Interviewer: A tryptophan sits on a helix at this site, with glutamates close by. It belongs to our target, the archaeal ribonuclease VapC9, and the binder is a nanobody.

Target sequence: MKVLLDTNILMAPEQLGLDVFSELERLGYLEWLVPQPVIEELSWLSEHSKKGRDRRAARVGLGLAARCARIPGYGEADDILETLAVDLGAAVLTSDRELKKRLSRRGITVIYPRQSRYLEIAMQKEY

Starting nanobody: QVQLQESGGGLVQAGGSLRLSCAASGSIGPIFSAGWYRQAPGKQRELVAHSNYKGITYYADSVKGRFTISRDNAKNTVYLQMNSLKPEDTAVYYCNAKMPSDEKPTGKYWGQGTQVTVSS

Backbone model:
């Protein structure tokens, strides 16, 4: 199964101690996809974030992104994540509550971190 | 807290021009990326223009060649120059920006919107 990763999720292993890829494998997601705008944001944060912790987490996130397939995309990252999820039949892994709601309304499978330790597949609205 | 405020909207005749401004204030860092969206009555909000930190821009096909996004980092302000306006451009225009803040490493912020009305 395919999953798209956002910027904050790729920073999560350093910031939260969450083993994102082991959790994705546990859930059956073996194709890890990263949109180009997410890579651009991580690169920028690694140099421009005000907090050293966040700069370090972005550098770790870039290393993790190198283990993923890079997907071309242009424009605003949340719009790109939604478009790619539909086009590729992929789930989206995000901690952003607003993005989670937006994607769930479209019937897109959302994965999110729970208690900073586990990944969980979001229950769809109509279930 | 970060706030975005749009200005420069109004009533203009078809073929005219407007310049929208979006000023960022509060506990802000440098802007990573910014965009302009619009929403006409009864329609979904759509992306109009977007700019990343490298200055790479994207435009909706309906505005390409007529609209230009720019920014002034010293003023923490994002602009939309709108030329050759058409009645179809009538909408509420919203700015959006991504930047780090005291609250978040990857904060995403929206303005309240400014009305643009293009009369024939």

Numbering runs sequentially along each chain, not by an antibody scheme. How does the nanobody sit?

Designer: Every structure and outcome here is computed rather than measured. The target's Trp44 meets side chains from all three CDR loops. Near it are the target's acidic Glu40 and Glu41 and its hydrophobic Leu45 and Met11, while a loop carrying Tyr74 meets the binder's CDR2.

Interviewer: The first round puts leucine in place of Thr106, in CDR3, which hydrogen-bonds to the target's Asn8 and rests against Glu41 and Leu45. What happens?

Designer: Predicted affinity is higher, and this becomes the current lead. Leucine gives up the hydrogen bond but keeps the other contacts. A larger hydrophobic side chain probably suits the target's Leu45 and the carbon stem of Glu41.

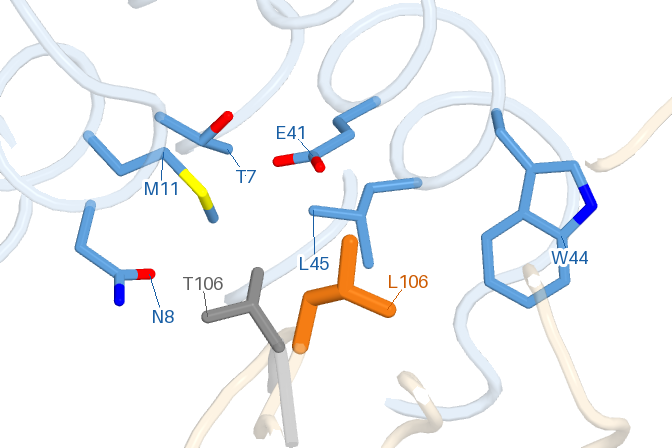
Leucine in place of Thr106 near the target's Asn8, Glu41 and Leu45, with the old side chain gray, the new one orange and target residues blue. Dashes in these pictures mark polar contacts in a single prediction; only those that persist from model to model count as bonds in the text.

Interviewer: Next come tryptophan in place of Ile28 and lysine in place of Phe32, both in CDR1. What do the old residues touch?

Designer: Ile28 lies against the target's Lys51, and Phe32 against Glu40, Glu41 and Trp44. The pair ranks far lower and is dropped. The new tryptophan meets the target's Lys50, while the lysine forms a salt bridge with Glu41, keeps Trp44 and loses Glu40. The cost cannot be assigned to either change alone.

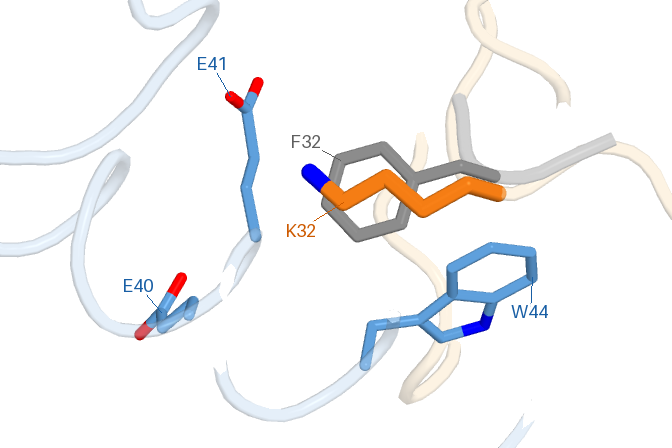
Lysine in place of Phe32, with the target's Glu40, Glu41 and Trp44.

Interviewer: What about arginine in place of Lys54, in CDR2?

Designer: Lys54 has no lasting contact with the target, and predicted affinity is essentially unchanged. Arginine finds no partner either and carries the same charge, which likely explains it. The lysine stays.

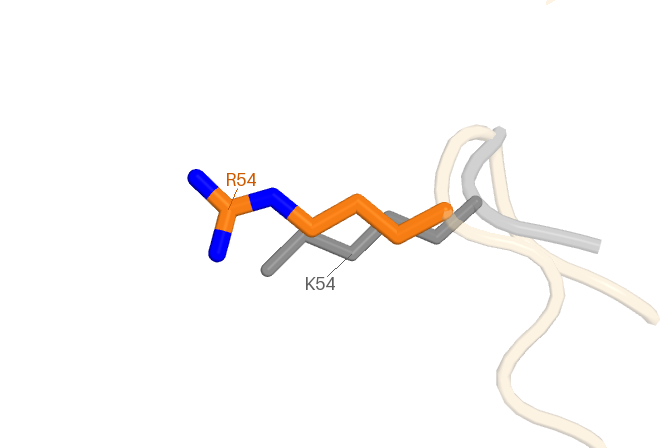
Arginine in place of Lys54, with no target residue close enough to draw.

Interviewer: And tryptophan in place of Phe32, the ring against the target's Glu40, Glu41 and Trp44?

Designer: That is expected to be a weaker binder, so it is set aside. Tryptophan touches the same residues, but the binder's Tyr53 leaves the target's Glu40, and its Lys108 trades a salt bridge to Glu76 for one to Asp96. The larger ring may crowd its neighbours.

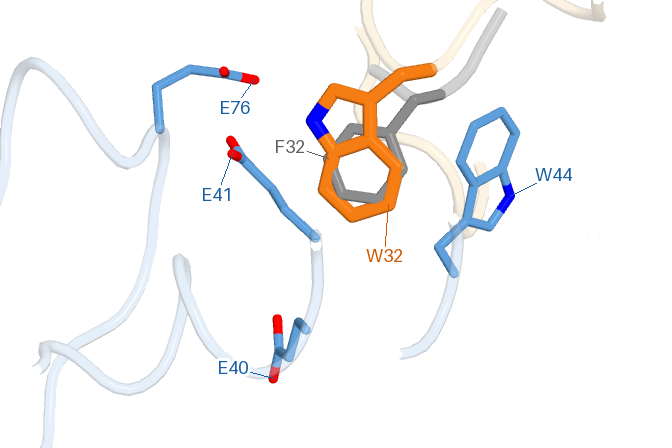
Tryptophan in place of Phe32, with the target's Glu40, Glu41, Trp44 and Glu76.

Interviewer: Suppose tryptophan in place of Phe32 comes with alanine in place of Pro105.

Designer: Pro105, in CDR3, nestles against the target's Met11, Leu45 and Asp54. Predicted affinity is much lower, and neither change is kept. Alanine reaches the same residues, while the tryptophan loses Glu40. Since tryptophan alone costs less, alanine seems to add to the damage, perhaps because proline's ring holds the loop in shape.

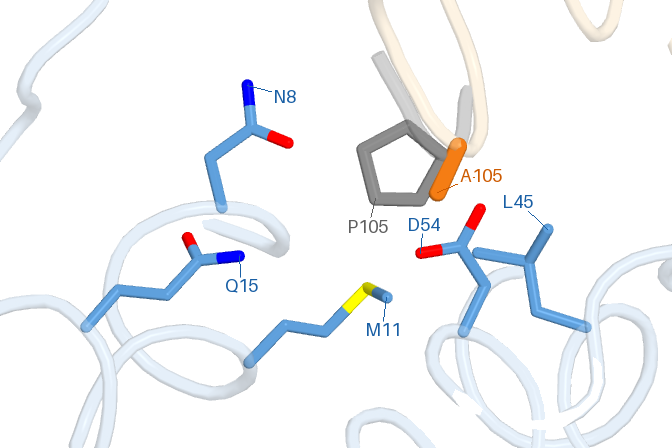
Alanine in place of Pro105, near the target's Met11, Leu45 and Asp54.

Interviewer: How does phenylalanine in place of Tyr58 fare?

Designer: Tyr58, in CDR2, leans on the target's Tyr74. The change is predicted to be tolerated, without displacing the current lead. Phenylalanine makes no steady contact, which suggests that this pairing of rings contributes little.

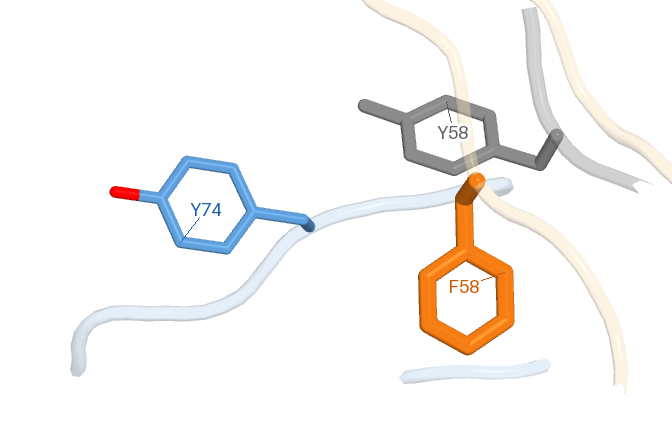
Phenylalanine in place of Tyr58, beside the target's Tyr74.

Interviewer: Then there is serine in place of Pro30, a CDR1 residue resting on the target's Trp44.

Designer: It ranks about level, and proline is retained. Serine only grazes Trp44, so this particular contact with the ring appears dispensable.

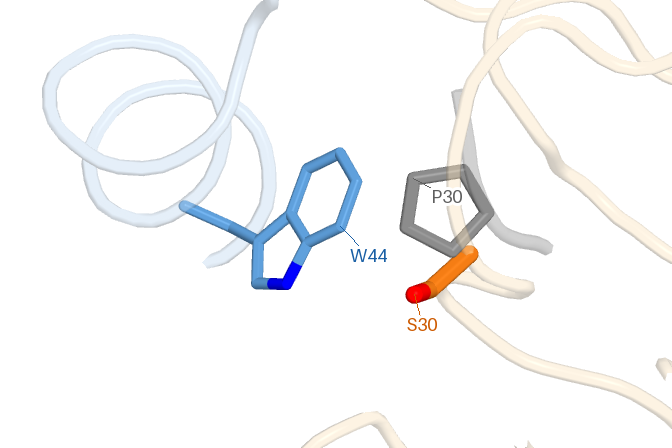
Serine in place of Pro30, beside the target's Trp44.

Interviewer: What does aspartate in place of Leu106 do?

Designer: The leucine sits against the target's Glu41 and Leu45. Aspartate is expected to reduce affinity and is not adopted. It loses Leu45 and just brushes Asn8 and Glu41. A short, negative side chain probably fills the space poorly and is repelled by the glutamate.

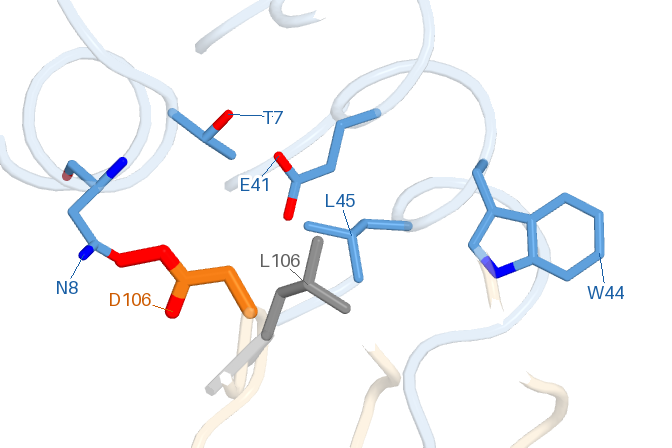
Aspartate in place of Leu106, near the target's Asn8, Glu41 and Leu45.

Interviewer: And arginine in place of Leu106, together with threonine in place of Ser101?

Designer: Leu106 has those same partners, and Ser101 skims the target's Lys51. This design ranks lower, so the current lead stands. Threonine skims Lys50 instead. Arginine lies against the target's Thr7, Glu41 and Leu45, hydrogen-bonds to Asn8 and forms salt bridges with Glu41 and Asp96, while the binder's Lys108 loses its bridge to Glu76. Burying a charge may cost more than the new bonds repay, though the threonine's share is unknown.

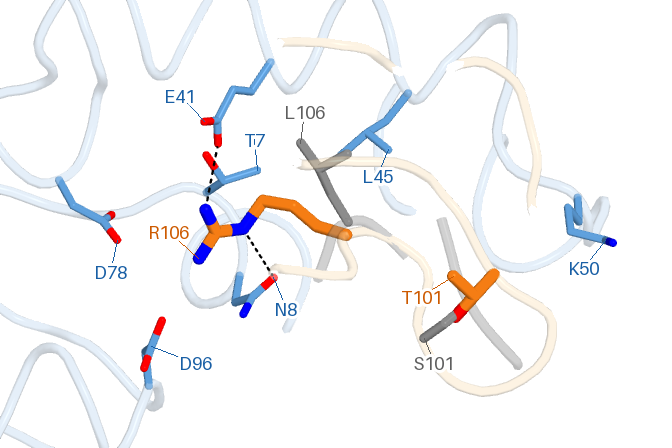
Arginine in place of Leu106 and threonine in place of Ser101, with target residues including Asn8, Glu41, Lys50 and Asp96.

Interviewer: The next round has glutamate in place of Tyr58 and lysine in place of Gly107.

Designer: Tyr58 touches the target's Tyr74, and Gly107 has no regular partner. Together the changes are predicted to be advantageous, and both enter the current lead. Glutamate still touches Tyr74, and the new lysine makes no steady contact. Elsewhere, the binder's Lys104 gains a salt bridge to the target's Asp96, and Leu106 reaches Trp44. CDR3 may be settling into a better position, but neither change can be credited separately.

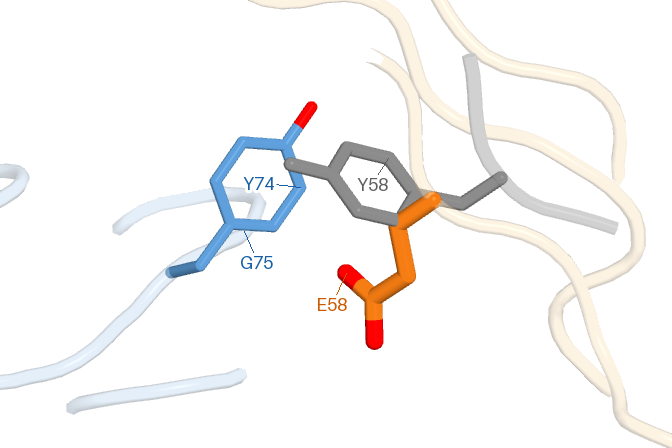
Glutamate in place of Tyr58, with the target's Tyr74 and Gly75.

Interviewer: What comes of asparagine in place of Phe32?

Designer: Phe32 still spans the target's Glu40, Glu41 and Trp44. Predicted affinity stays about the same, and the change is not taken up. Asparagine keeps only Trp44, while the binder's Lys98 gains a salt bridge to the target's Asp78. The position apparently accepts a smaller, neutral side chain more readily than a bulkier ring.

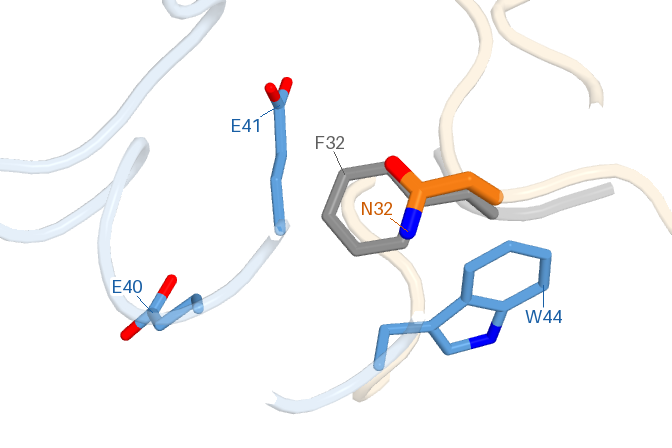
Asparagine in place of Phe32, with the target's Glu40, Glu41 and Trp44.

Interviewer: What about proline in place of Ile31 and proline in place of Ile56?

Designer: Ile31 hardly reaches the target's Trp44, while Ile56 lies against Tyr74 and makes a backbone hydrogen bond to it. The pair ranks alongside the current lead and is left out. Both prolines keep the side-chain contacts, but that hydrogen bond goes. A new one, from the binder's Asn52 to the backbone of the target's Gly75, may compensate.

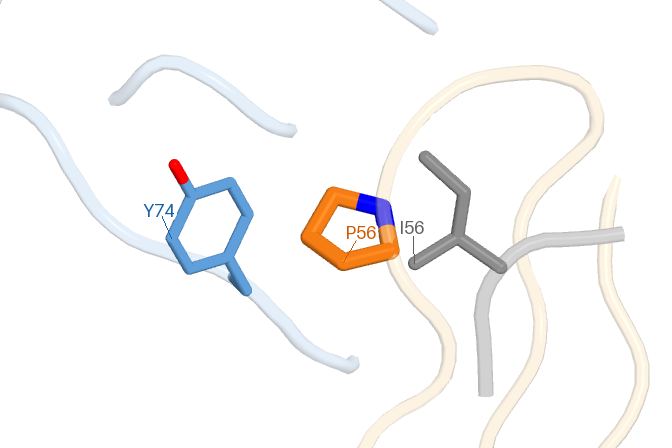
Proline in place of Ile56, beside the target's Tyr74.

Interviewer: Now take methionine in place of Phe32, with arginine in place of Lys104.

Designer: Phe32 has its usual partners, and Lys104 pairs with the target's Asp96. The combination is predicted to be tolerated, with no gain to carry forward. Methionine keeps the target's Glu41 and Trp44, while arginine loses the salt bridge and only grazes Asn8, Ser95 and Asp96. The binder's Lys98 again picks up Asp78, so losses and gains may balance.

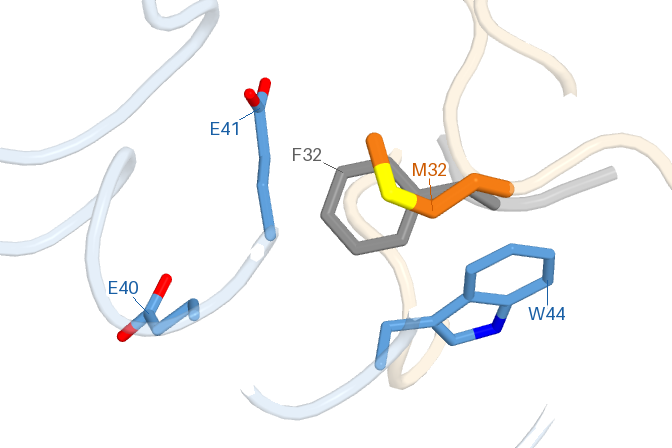
Methionine in place of Phe32, with the target's Glu40, Glu41 and Trp44.

Interviewer: And lysine in place of Pro105, which sits against the target's Met11, Leu45 and Asp54?

Designer: That is predicted to be damaging, and proline stays. Lysine keeps those contacts and adds a salt bridge to Asp54, but the binder's Phe32, His50 and Glu58 lose the target's Glu40, Gly75 and Tyr74, respectively. As with alanine, removing the ring may loosen the loop and shift the fit.

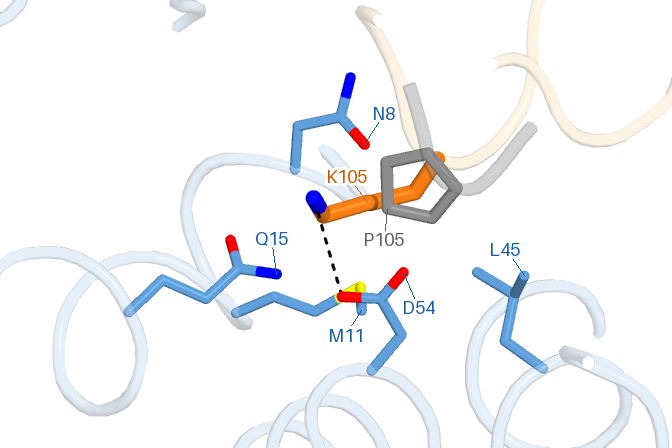
Lysine in place of Pro105, near the target's Met11, Leu45 and Asp54.

Interviewer: How about glutamine in place of Leu106?

Designer: Leucine now touches the target's Glu41, Trp44 and Leu45. With glutamine, predicted affinity is lower, so leucine remains. The new residue hydrogen-bonds to Glu41 and, through backbone, to Asn8, but loses Trp44. Taken with threonine, aspartate and arginine, this suggests that hydrophobic packing is worth more here than polar bonds.

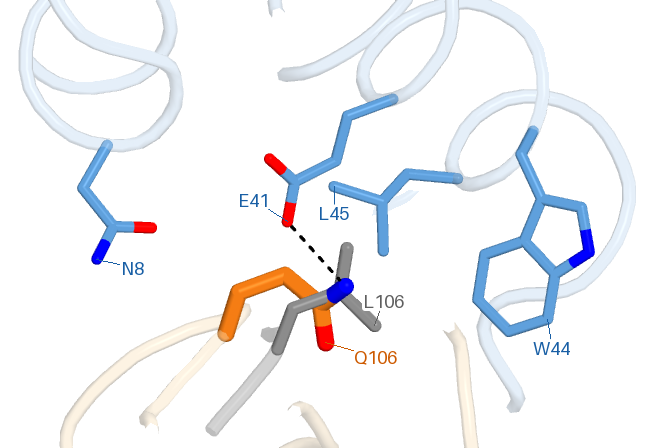
Glutamine in place of Leu106, with the target's Asn8, Glu41, Trp44 and Leu45.

Interviewer: What happens with methionine in place of Ala34, in CDR1?

Designer: Ala34 makes no steady contact with the target. The change is expected to enhance affinity and joins the current lead. Methionine has no target partner either, but the binder's Tyr53 now hydrogen-bonds to the target's Glu40, Lys54 forms a salt bridge with that same glutamate, and Tyr37 packs against Asp79. The effect looks indirect, perhaps through firmer support for the loops.

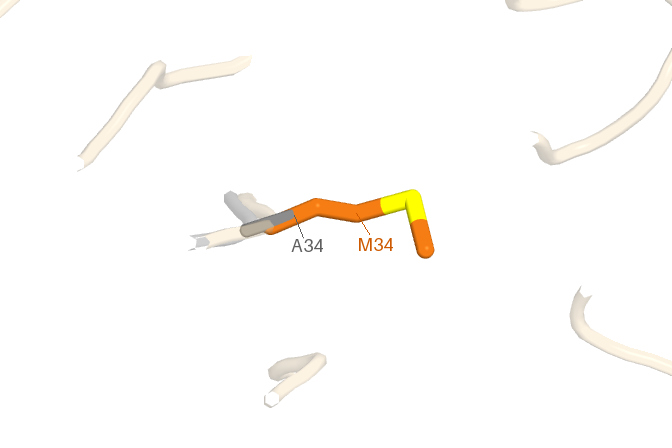
Methionine in place of Ala34, with no target residue close enough to draw.

Interviewer: Which design is best overall?

Designer: That one, carrying Met34, Glu58, Leu106 and Lys107. It ranks far higher than the start, and its interface is predicted with confidence.

Final nanobody: QVQLQESGGGLVQAGGSLRLSCAASGSIGPIFSMGWYRQAPGKQRELVAHSNYKGITEYADSVKGRFTISRDNAKNTVYLQMNSLKPEDTAVYYCNAKMPSDEKPLKKYWGQGTQVTVSS

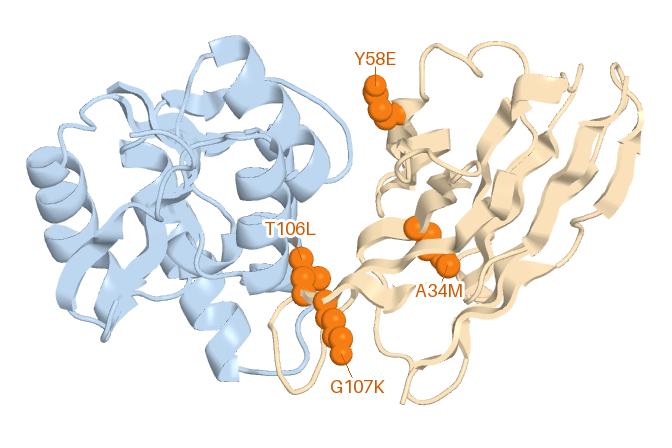
The final complex, with the target pale blue, the binder pale orange and side chains that differ from the start as orange spheres.

Interviewer: So what does this target want from a binder?

Designer: The predictions favor a hydrophobic centre, with the binder's Leu106 against the target's Glu41, Trp44 and Leu45, and Pro105 against Met11, Leu45 and Asp54. Binder position 32 covers Trp44 and suits phenylalanine, although asparagine is tolerated, as is methionine in the pairing tried.

Around that centre, the modelled interface meets the target's acids with positive or hydrogen-bonding side chains. The binder's Lys98 pairs with Glu41 and Glu76, Lys108 with Glu76 and Asp78, Lys104 with Asp96, Tyr53 and Lys54 with Glu40, and Tyr37 with Asp79, though most of these are not tested individually. Away from direct contact, the predictions favor methionine at binder position 34, and Lys107 in company with Glu58.

They weigh against tryptophan at 32, replacing Pro105, and polar or charged side chains at 106, even when the change brings a new salt bridge or hydrogen bond.